# Designing a minibinder against a regulator of nucleoside diphosphate kinase

The target is the regulator of nucleoside diphosphate kinase from the bacterium Achromobacter. The site is a surface of strands, short helices and loops, where hydrophobic side chains lie beside polar ones. Everything said here about structures and binding comes from a structure prediction model, with no laboratory measurement behind it.

Target sequence: MNAVPQDKLITALDHARLLGMITRPATAAALPRDAIDAAQDILDSAPIIAIEEVTPDIVTMRSRLRLLNDNGTELLVTLCYPADANLAQGQVSVLSPLGLSLLGSRQGQRITWTAPNQTEHAGTIEEIVYQPEAAGDTTA

Starting minibinder, 90 residues: SDALEDIQFIVDIFYQMGPAYYKNEEKLSKAFDNSPENRKYLIEQIKKLRDFPSFLKFEKEGDKILDKFEKGKITFMKFLKEMEEAYKRN

Predicted structure:
């Protein structure tokens, strides 16, 4: 489990939507318990920021970003809610270990996550190529 | 070892792309084995690695394994094993 960084910043909207998803029985019943618990820990501890405090370097829901390993290999990923997760489109569920590590992190930040085989992995958020808030996308 | 590490990085990210994540190798394997679209996407990401010098020594054998996987002639689990073994030979 990644430690929750003291500098994670989560928008009020993302907080409310994720909280609703993990607490409402209809949506929570389809989710792994350990994912719900990890998400709750982040929601309880991360500062909530107002829309005017959001800067383009913060990973928010539906942000698309370039993730790099130490060798310079990259993968373009989009942070999404579980129902929208899609392997062929690079859509990573926010409730995955990687997704929880990405939410609220900043461009340039090195993040870590634990794979299902207990191996720890790391990547660097090279660039946020789309952030709904910076693009003025109110349909997020 | 760099090429193998890069393939593992891509694969590890794919574990994260189920609704919460793929909890084990069997579930991830089924996502690839049952979907030509997912196999094609993985192949496309691995082909980007061919621009790295460490992949040039591996490229010919790797391309044969990638073709078998793309066409569904081998499972995802066998694909990973064949790639690892091919990399160790080169």
């Amino acid at each position: 489990m990644n430690a929750v960084p003291q500098d994670k910043l989560i928008t009020a909207l993302d907080h409310a939507r994720l909280l609703g998803m993990i607490t409402r029985p209809a949506t929570a019943a389809a989710l792994p318990r350990d994912a719900i618990d990890a998400a709750q820990d982040i929601l309880d501890s991360a500062p909530i920021i107002a829309i005017e405090e959001v800067t383009p370097d913060i990973v928010t829901m539906r942000s698309r970003l370039r993730l790099l390993n130490d060798n310079g290999t990259e993968l373009l990923v989009t942070l999404c809610y579980p129902a929208d997760a899609n392997l062929a489109q690079g859509q990573v569920s926010v409730l995955s270990p990687l997704g929880l590590s990405l939410l609220g992190s900043r461009q340039g930040q090195r993040i870590t996550w634990t794979a299902p085989n207990q191996t720890e992995h790391a990547g660097t958020i090279e660039e946020i190529v789309y952030q709904p808030e910076a693009a003025g996308d109110t349909t997020a | 070892s760099d090429a193998l590490e890069d393939i593992q990085f891509i694969v590890d990210i794919f574990y994260q792309m189920g609704p919460a994540y793929y909890k084990n190798e069997e579930k991830l394997s089924k996502a690839f084995d049952n979907s030509p679209e997912n196999r094609k996407y993985l192949i496309e990401q691995i082909k980007k690695l061919r621009d790295f010098p460490s992949f040039l020594k591996f490229e010919k054998e790797g391309d044969k394994i990638l073709d078998k996987f793309e066409k569904g002639k081998i499972t995802f689990m066998k694909f990973l094993k064949e790639m690892e073994e091919a990399y160790k030979r080169n």

At the start, the binder's first helix lies across target L67, T73, L75 and L98. The following loop reaches target P32, P82 and S96, while the second and third helices meet target L87. Each variant is made from, and compared with, the best design so far, called the parent sequence.

## D2Q + D6L + D12S + F32R

With D2Q + D6L + D12S + F32R, computed binding goes down sharply. The variant has no reliable placement on the target, so only the old contacts offer clues. Binder D6 hydrogen bonds to target N69, N71 and T73, which a leucine side chain cannot do. Binder D12 bonds to target H121, binder F32 rests on target L87, and binder D2 has no lasting partner. Lost hydrogen bonds and a new charge beside a leucine could both contribute.

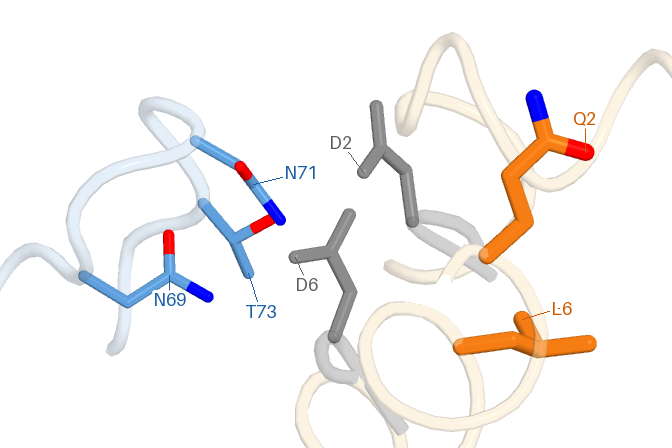
D6L and D2Q on the parent's pose, with old side chains gray, new ones orange and target N69, N71 and T73 blue. These views use one predicted model apiece and draw its polar contacts as dashes; the text counts only contacts that most of the models share.

## F9I + I13S + A20I + F52S

F9I + I13S + A20I + F52S is predicted to impair binding severely, and the pose becomes uncertain. In the first helix, binder F9 covers a patch including target L67 and W113, while binder I13 sits among target L67, L75 and L98. Shrinking both, and making one polar, probably leaves this hydrophobic surface poorly covered. The loop replacements may matter too: binder A20 meets target P32 and S96, and binder F52 grazes target G72 and T73.

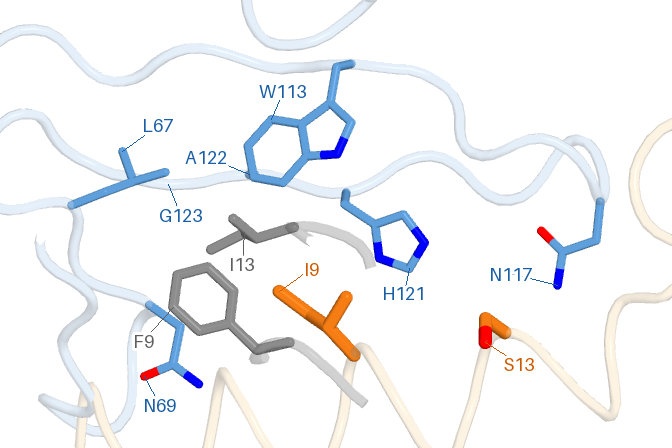
F9I and I13S on the parent's pose, with target L67, N69, W113 and H121.

## F9T + M17V + E37K + L49H

Computed binding goes down with F9T + M17V + E37K + L49H, and the new contacts cannot be placed reliably. Threonine removes the ring of binder F9, and valine has less reach than binder M17, which extends to target L87, G90 and V92. In the third helix, binder E37 and L49 touch target A88 and T73, respectively. Reduced hydrophobic contact is plausible, though no single replacement can be blamed.

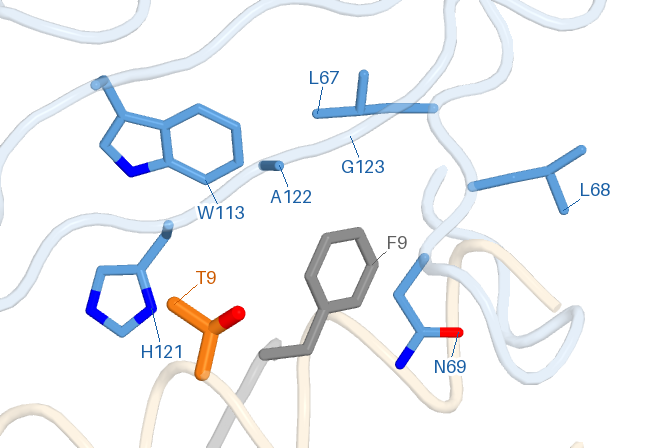
F9T on the parent's pose, with target L67, L68, N69 and W113.

## P19M

P19M sends computed binding far down. Binder P19, in the loop after the first helix, lies against target P82 and hydrogen bonds through its backbone to target S93. The variant has no dependable pose. Proline restricts the backbone, so flexible methionine may let the loop lose its shape.

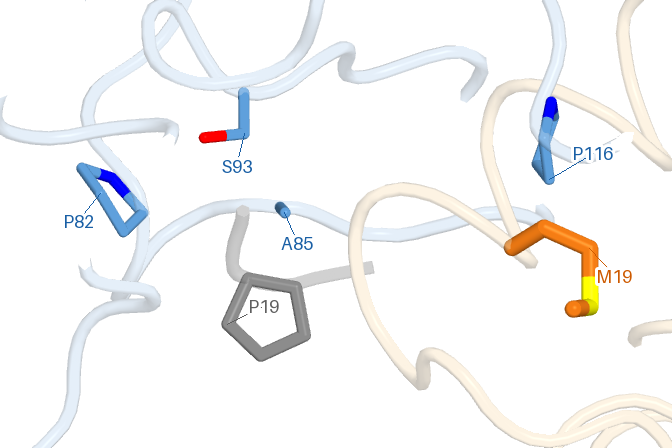
P19M on the parent's pose, with target P82, A85, S93 and P116.

## P19A

P19A is predicted to impair binding greatly, again leaving the placement unresolved. Alanine is small, so crowding against target P82 is unlikely to explain both this result and the last. Loss of the proline ring fits both.

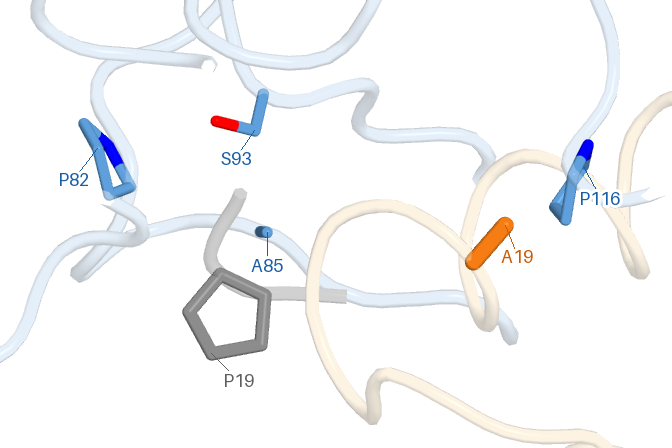
P19A on the parent's pose, with target P82, A85, S93 and P116.

## F9M + Q16T + A20W + Y41W

For F9M + Q16T + A20W + Y41W, computed binding falls steeply, and no trustworthy pose emerges. Binder Q16 hydrogen bonds to the backbone of target L98, which shorter threonine may not reach. Binder F9 loses its ring, while tryptophans add bulk where binder A20 meets target P32 and binder Y41 meets target L87 and A88. Either lost contact or crowding could be responsible.

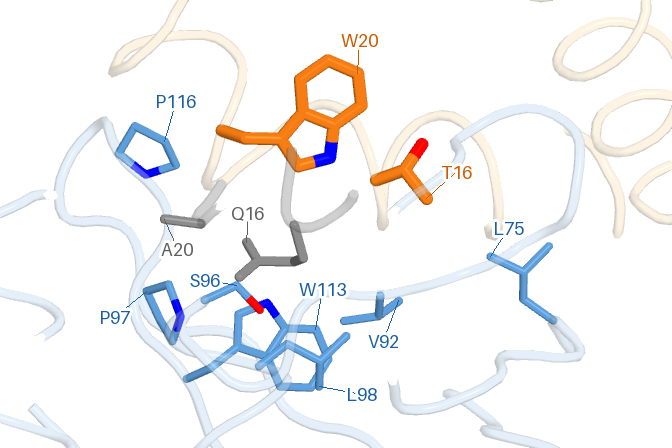
A20W and Q16T on the parent's pose, with target S96, P97, L98 and W113.

## N38K

N38K brings a large drop in computed binding. Binder N38, in the third helix, touches target L87 and hydrogen bonds to the backbone of target A88. Longer, charged lysine probably fits poorly where a compact amide sits, although the variant's pose is too uncertain to show this.

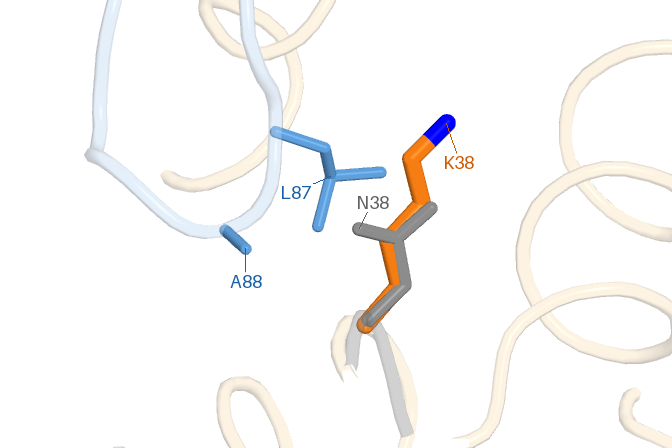
N38K on the parent's pose, with target L87 and A88.

## P19S

P19S is predicted to impair binding severely, and the binder again lacks a settled position. Long, small and polar replacements now give the same result. This suggests that the parent sequence depends on proline itself, for its stiffness or its fit against target P82.

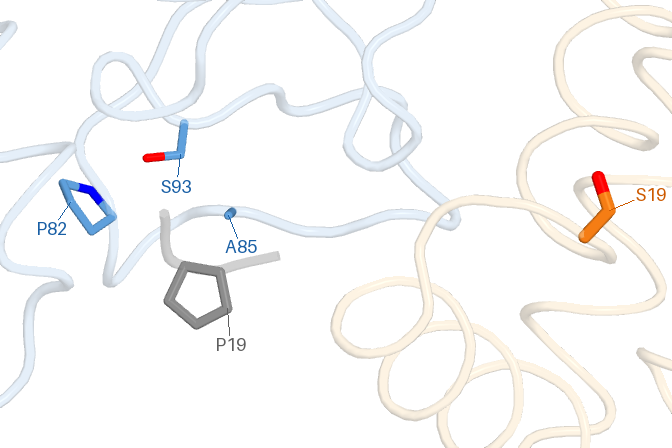
P19S on the parent's pose, with target P82, A85 and S93.

## F14L

With F14L, computed binding goes up. Binder F14, in the first helix, contacts target L75 and L87, whereas the new leucine contacts only L87. The contacts alone do not explain the gain, but a smaller hydrophobic side chain may let the helix settle more comfortably. This variant becomes the parent sequence.

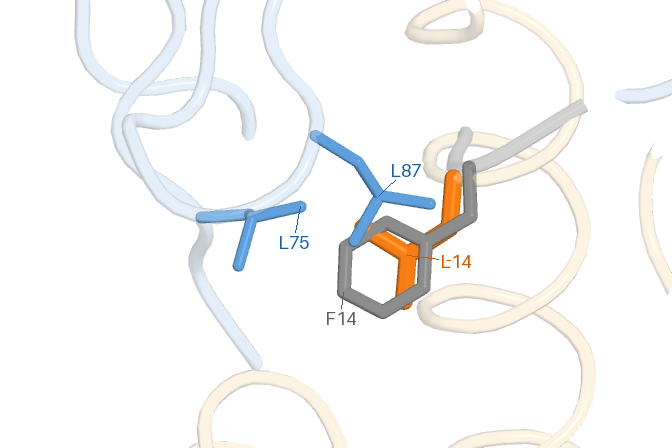
F14L with target L75 and L87.

## I13P + Q16G + Y22G + K23Y

I13P + Q16G + Y22G + K23Y drives computed binding sharply down, with no clear pose. In the parent sequence, binder I13 nestles among target L67, L75, L98 and W113, and binder Q16 bonds to target S96 and L98. Proline and glycine remove these side chains and tend to destabilize helices. Binder Y22 and K23 have little contact with the target, but their replacements could also contribute.

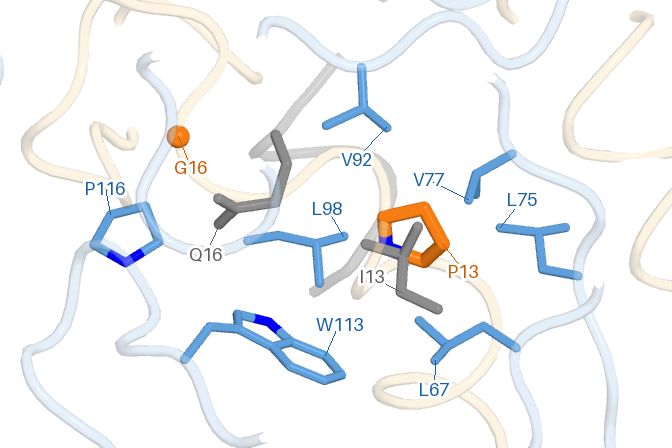
I13P and Q16G on the parent's pose, with target L67, L75, L98 and W113.

## Y22N

Y22N is predicted to impair binding greatly. Binder Y22, in the loop, has no persistent target contact, and the variant cannot be placed with confidence, so contacts offer no explanation. The ring may support the binder's own fold.

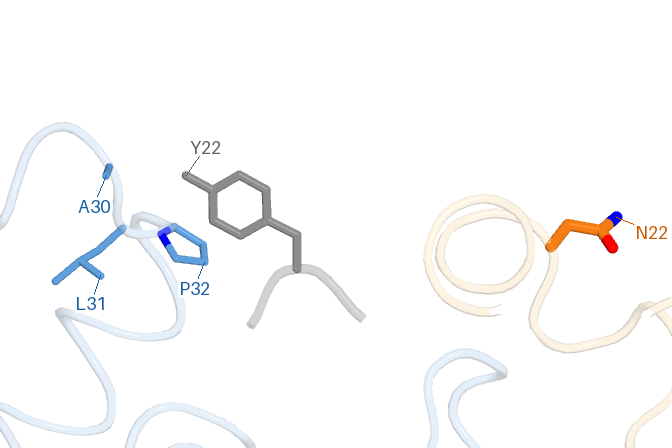
Y22N on the parent's pose, with target A30, L31 and P32.

## D12N

Computed binding goes far down with D12N. Binder D12, in the first helix, rests against target H121 and hydrogen bonds to it. Asparagine loses the negative charge but has a similar shape and can still form hydrogen bonds. Without a reliable pose, the size of the loss in this parent sequence is hard to explain.

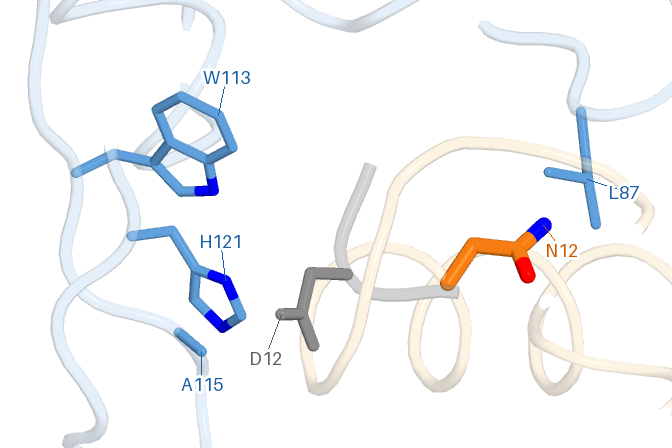
D12N with target W113, A115 and H121.

## Y15E

Y15E is predicted to impair binding severely, and the pose becomes doubtful. Binder Y15, late in the first helix, lies against target P116. Aromatic rings pair well with proline, and this parent sequence may rely on that contact or tolerate an extra negative charge poorly.

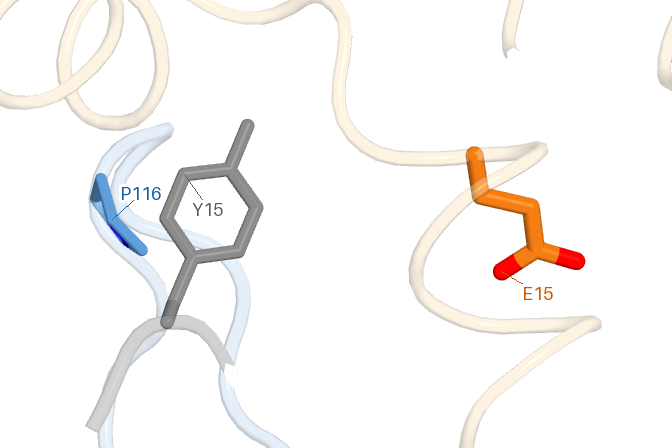
Y15E on the parent's pose, with target P116.

## I10S

I10S lowers computed binding steeply and leaves the placement uncertain. Binder I10 contacts target T73 from the first helix. Serine offers much less nonpolar surface, which may loosen both that contact and the binder's internal packing.

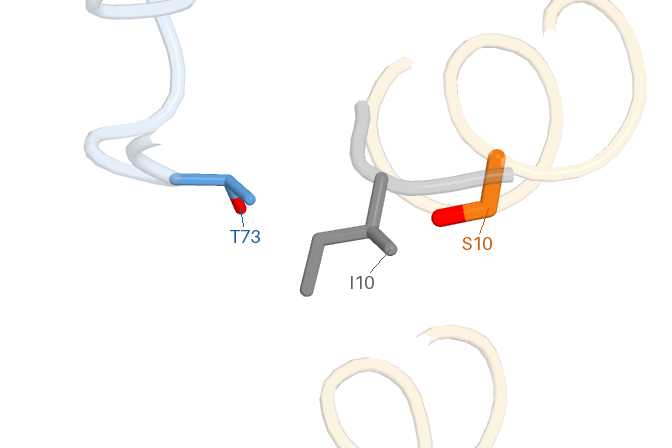
I10S with target T73.

## Y41F

With Y41F, computed binding goes down. The replacement removes only a hydroxyl from the third helix. The ring still meets target L87 and A88, and binder D12 gains a contact with target A115. These contacts do not account for the loss, though the hydroxyl may suit a partly water-exposed position.

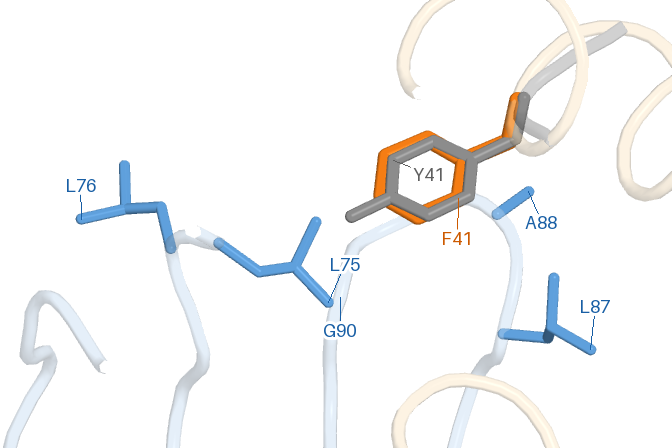
Y41F with target L75, L87 and A88.

## D12N + G18V + N24G + F52K

D12N + G18V + N24G + F52K is predicted to improve binding. Binder N12 keeps the hydrogen bond to target H121 and adds one to target W113. Binder K52 retains the old ring's contact with target T73, and also hydrogen bonds to it and to the backbone of target N71, a plausible match for this polar edge. Binder V18 only brushes target L87, binder G24 has no regular partner, and binder Q16 lets go of target S96.

All four replacements enter the parent sequence, and none can take sole credit. Since D12N alone sharply lowers computed binding, its effect appears to depend on its companions.

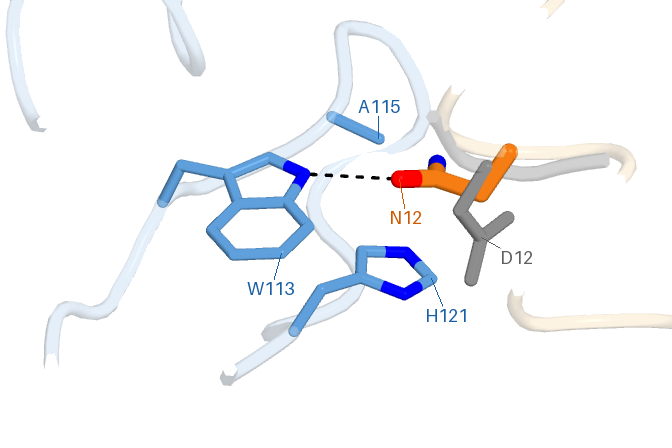
D12N with target W113, A115 and H121.

## Q16R

Computed binding drops sharply with Q16R, and no dependable pose remains. Binder Q16 lies against target L98 and hydrogen bonds to its backbone. Arginine can donate hydrogen bonds too, but its greater length and charge probably suit this spot less well than a neutral amide.

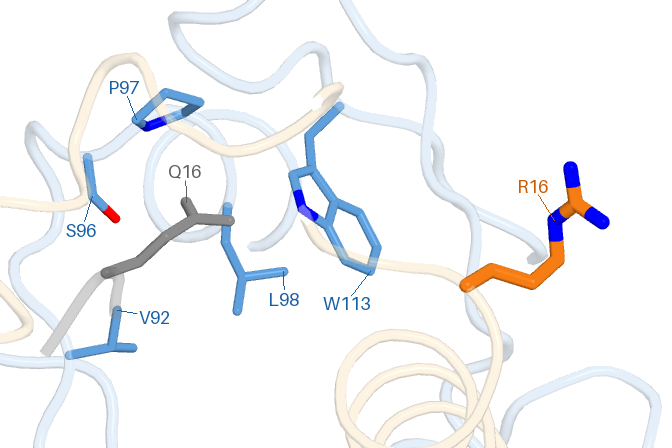
Q16R on the parent's pose, with target S96, P97, L98 and W113.

## Y15E in the current parent sequence

Y15E is now predicted to improve binding. In this parent sequence, binder Y15 has no stable target contact, and the glutamate restores one with target P116. Binder M17 gains a hydrogen bond between its backbone and that of target L87, while binder N12 loses its bond to target W113.

The reversal may arise because tyrosine no longer has a contact to lose, or because D12N has removed a negative charge one helical turn away. The replacement is kept.

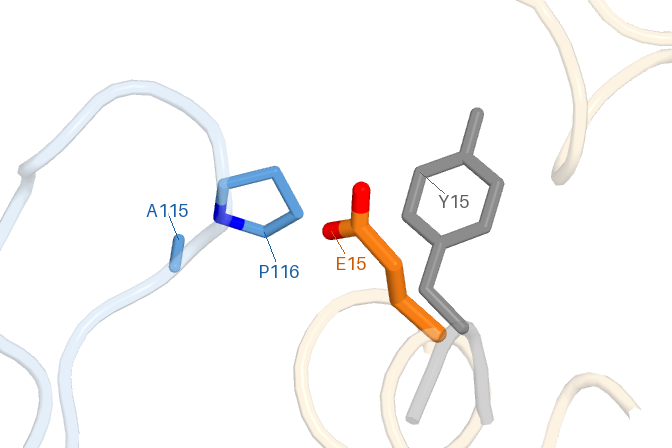
Y15E with target A115 and P116.

## The resulting design

The best design carries D12N + F14L + Y15E + G18V + N24G + F52K. Its computed binding is far better than that of the start, and its interface is predicted with confidence.

Final sequence: SDALEDIQFIVNILEQMVPAYYKGEEKLSKAFDNSPENRKYLIEQIKKLRDKPSFLKFEKEGDKILDKFEKGKITFMKFLKEMEEAYKRN

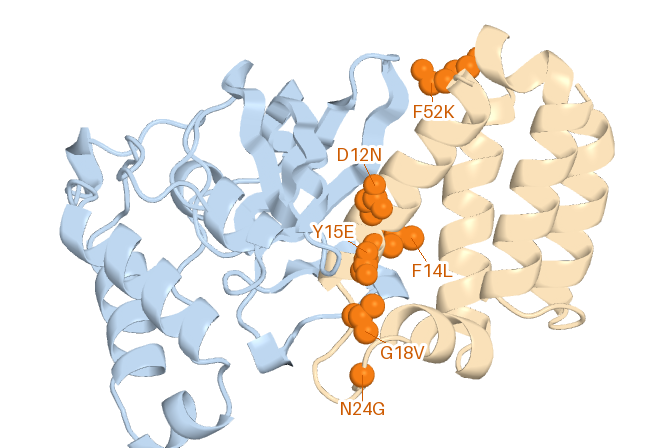
The final complex, with the target pale blue, the binder pale orange and side chains that differ from the start as orange spheres.

## What this target wants from a binder

The predictions favor a helix with a hydrophobic face. Binder F9, I13, L14 and M17 together cover target L67, L75, V77, L87, V92, L98 and W113, while binder I10 meets target T73. Leucine is preferred to phenylalanine at binder position 14. Binder F32, N38 and Y41 gather around target L87, with asparagine favored over lysine at 38 and tyrosine over phenylalanine at 41.

Around this core, the favored design places hydrogen bonding side chains: binder D6 at target N69, N71 and T73, binder N12 at target H121, and binder Q16 at the backbone of target L98. Asparagine at binder position 12 and glutamate at 15 are favored only alongside other replacements, so they should be judged in context.

The predictions argue against serine at binder position 10 and arginine at 16 and, less directly, against small polar or helix-breaking residues on the hydrophobic face. They also favor keeping binder P19 and Y22. Neither is part of the final interface, yet replacing either in an earlier parent sequence sharply lowers computed binding.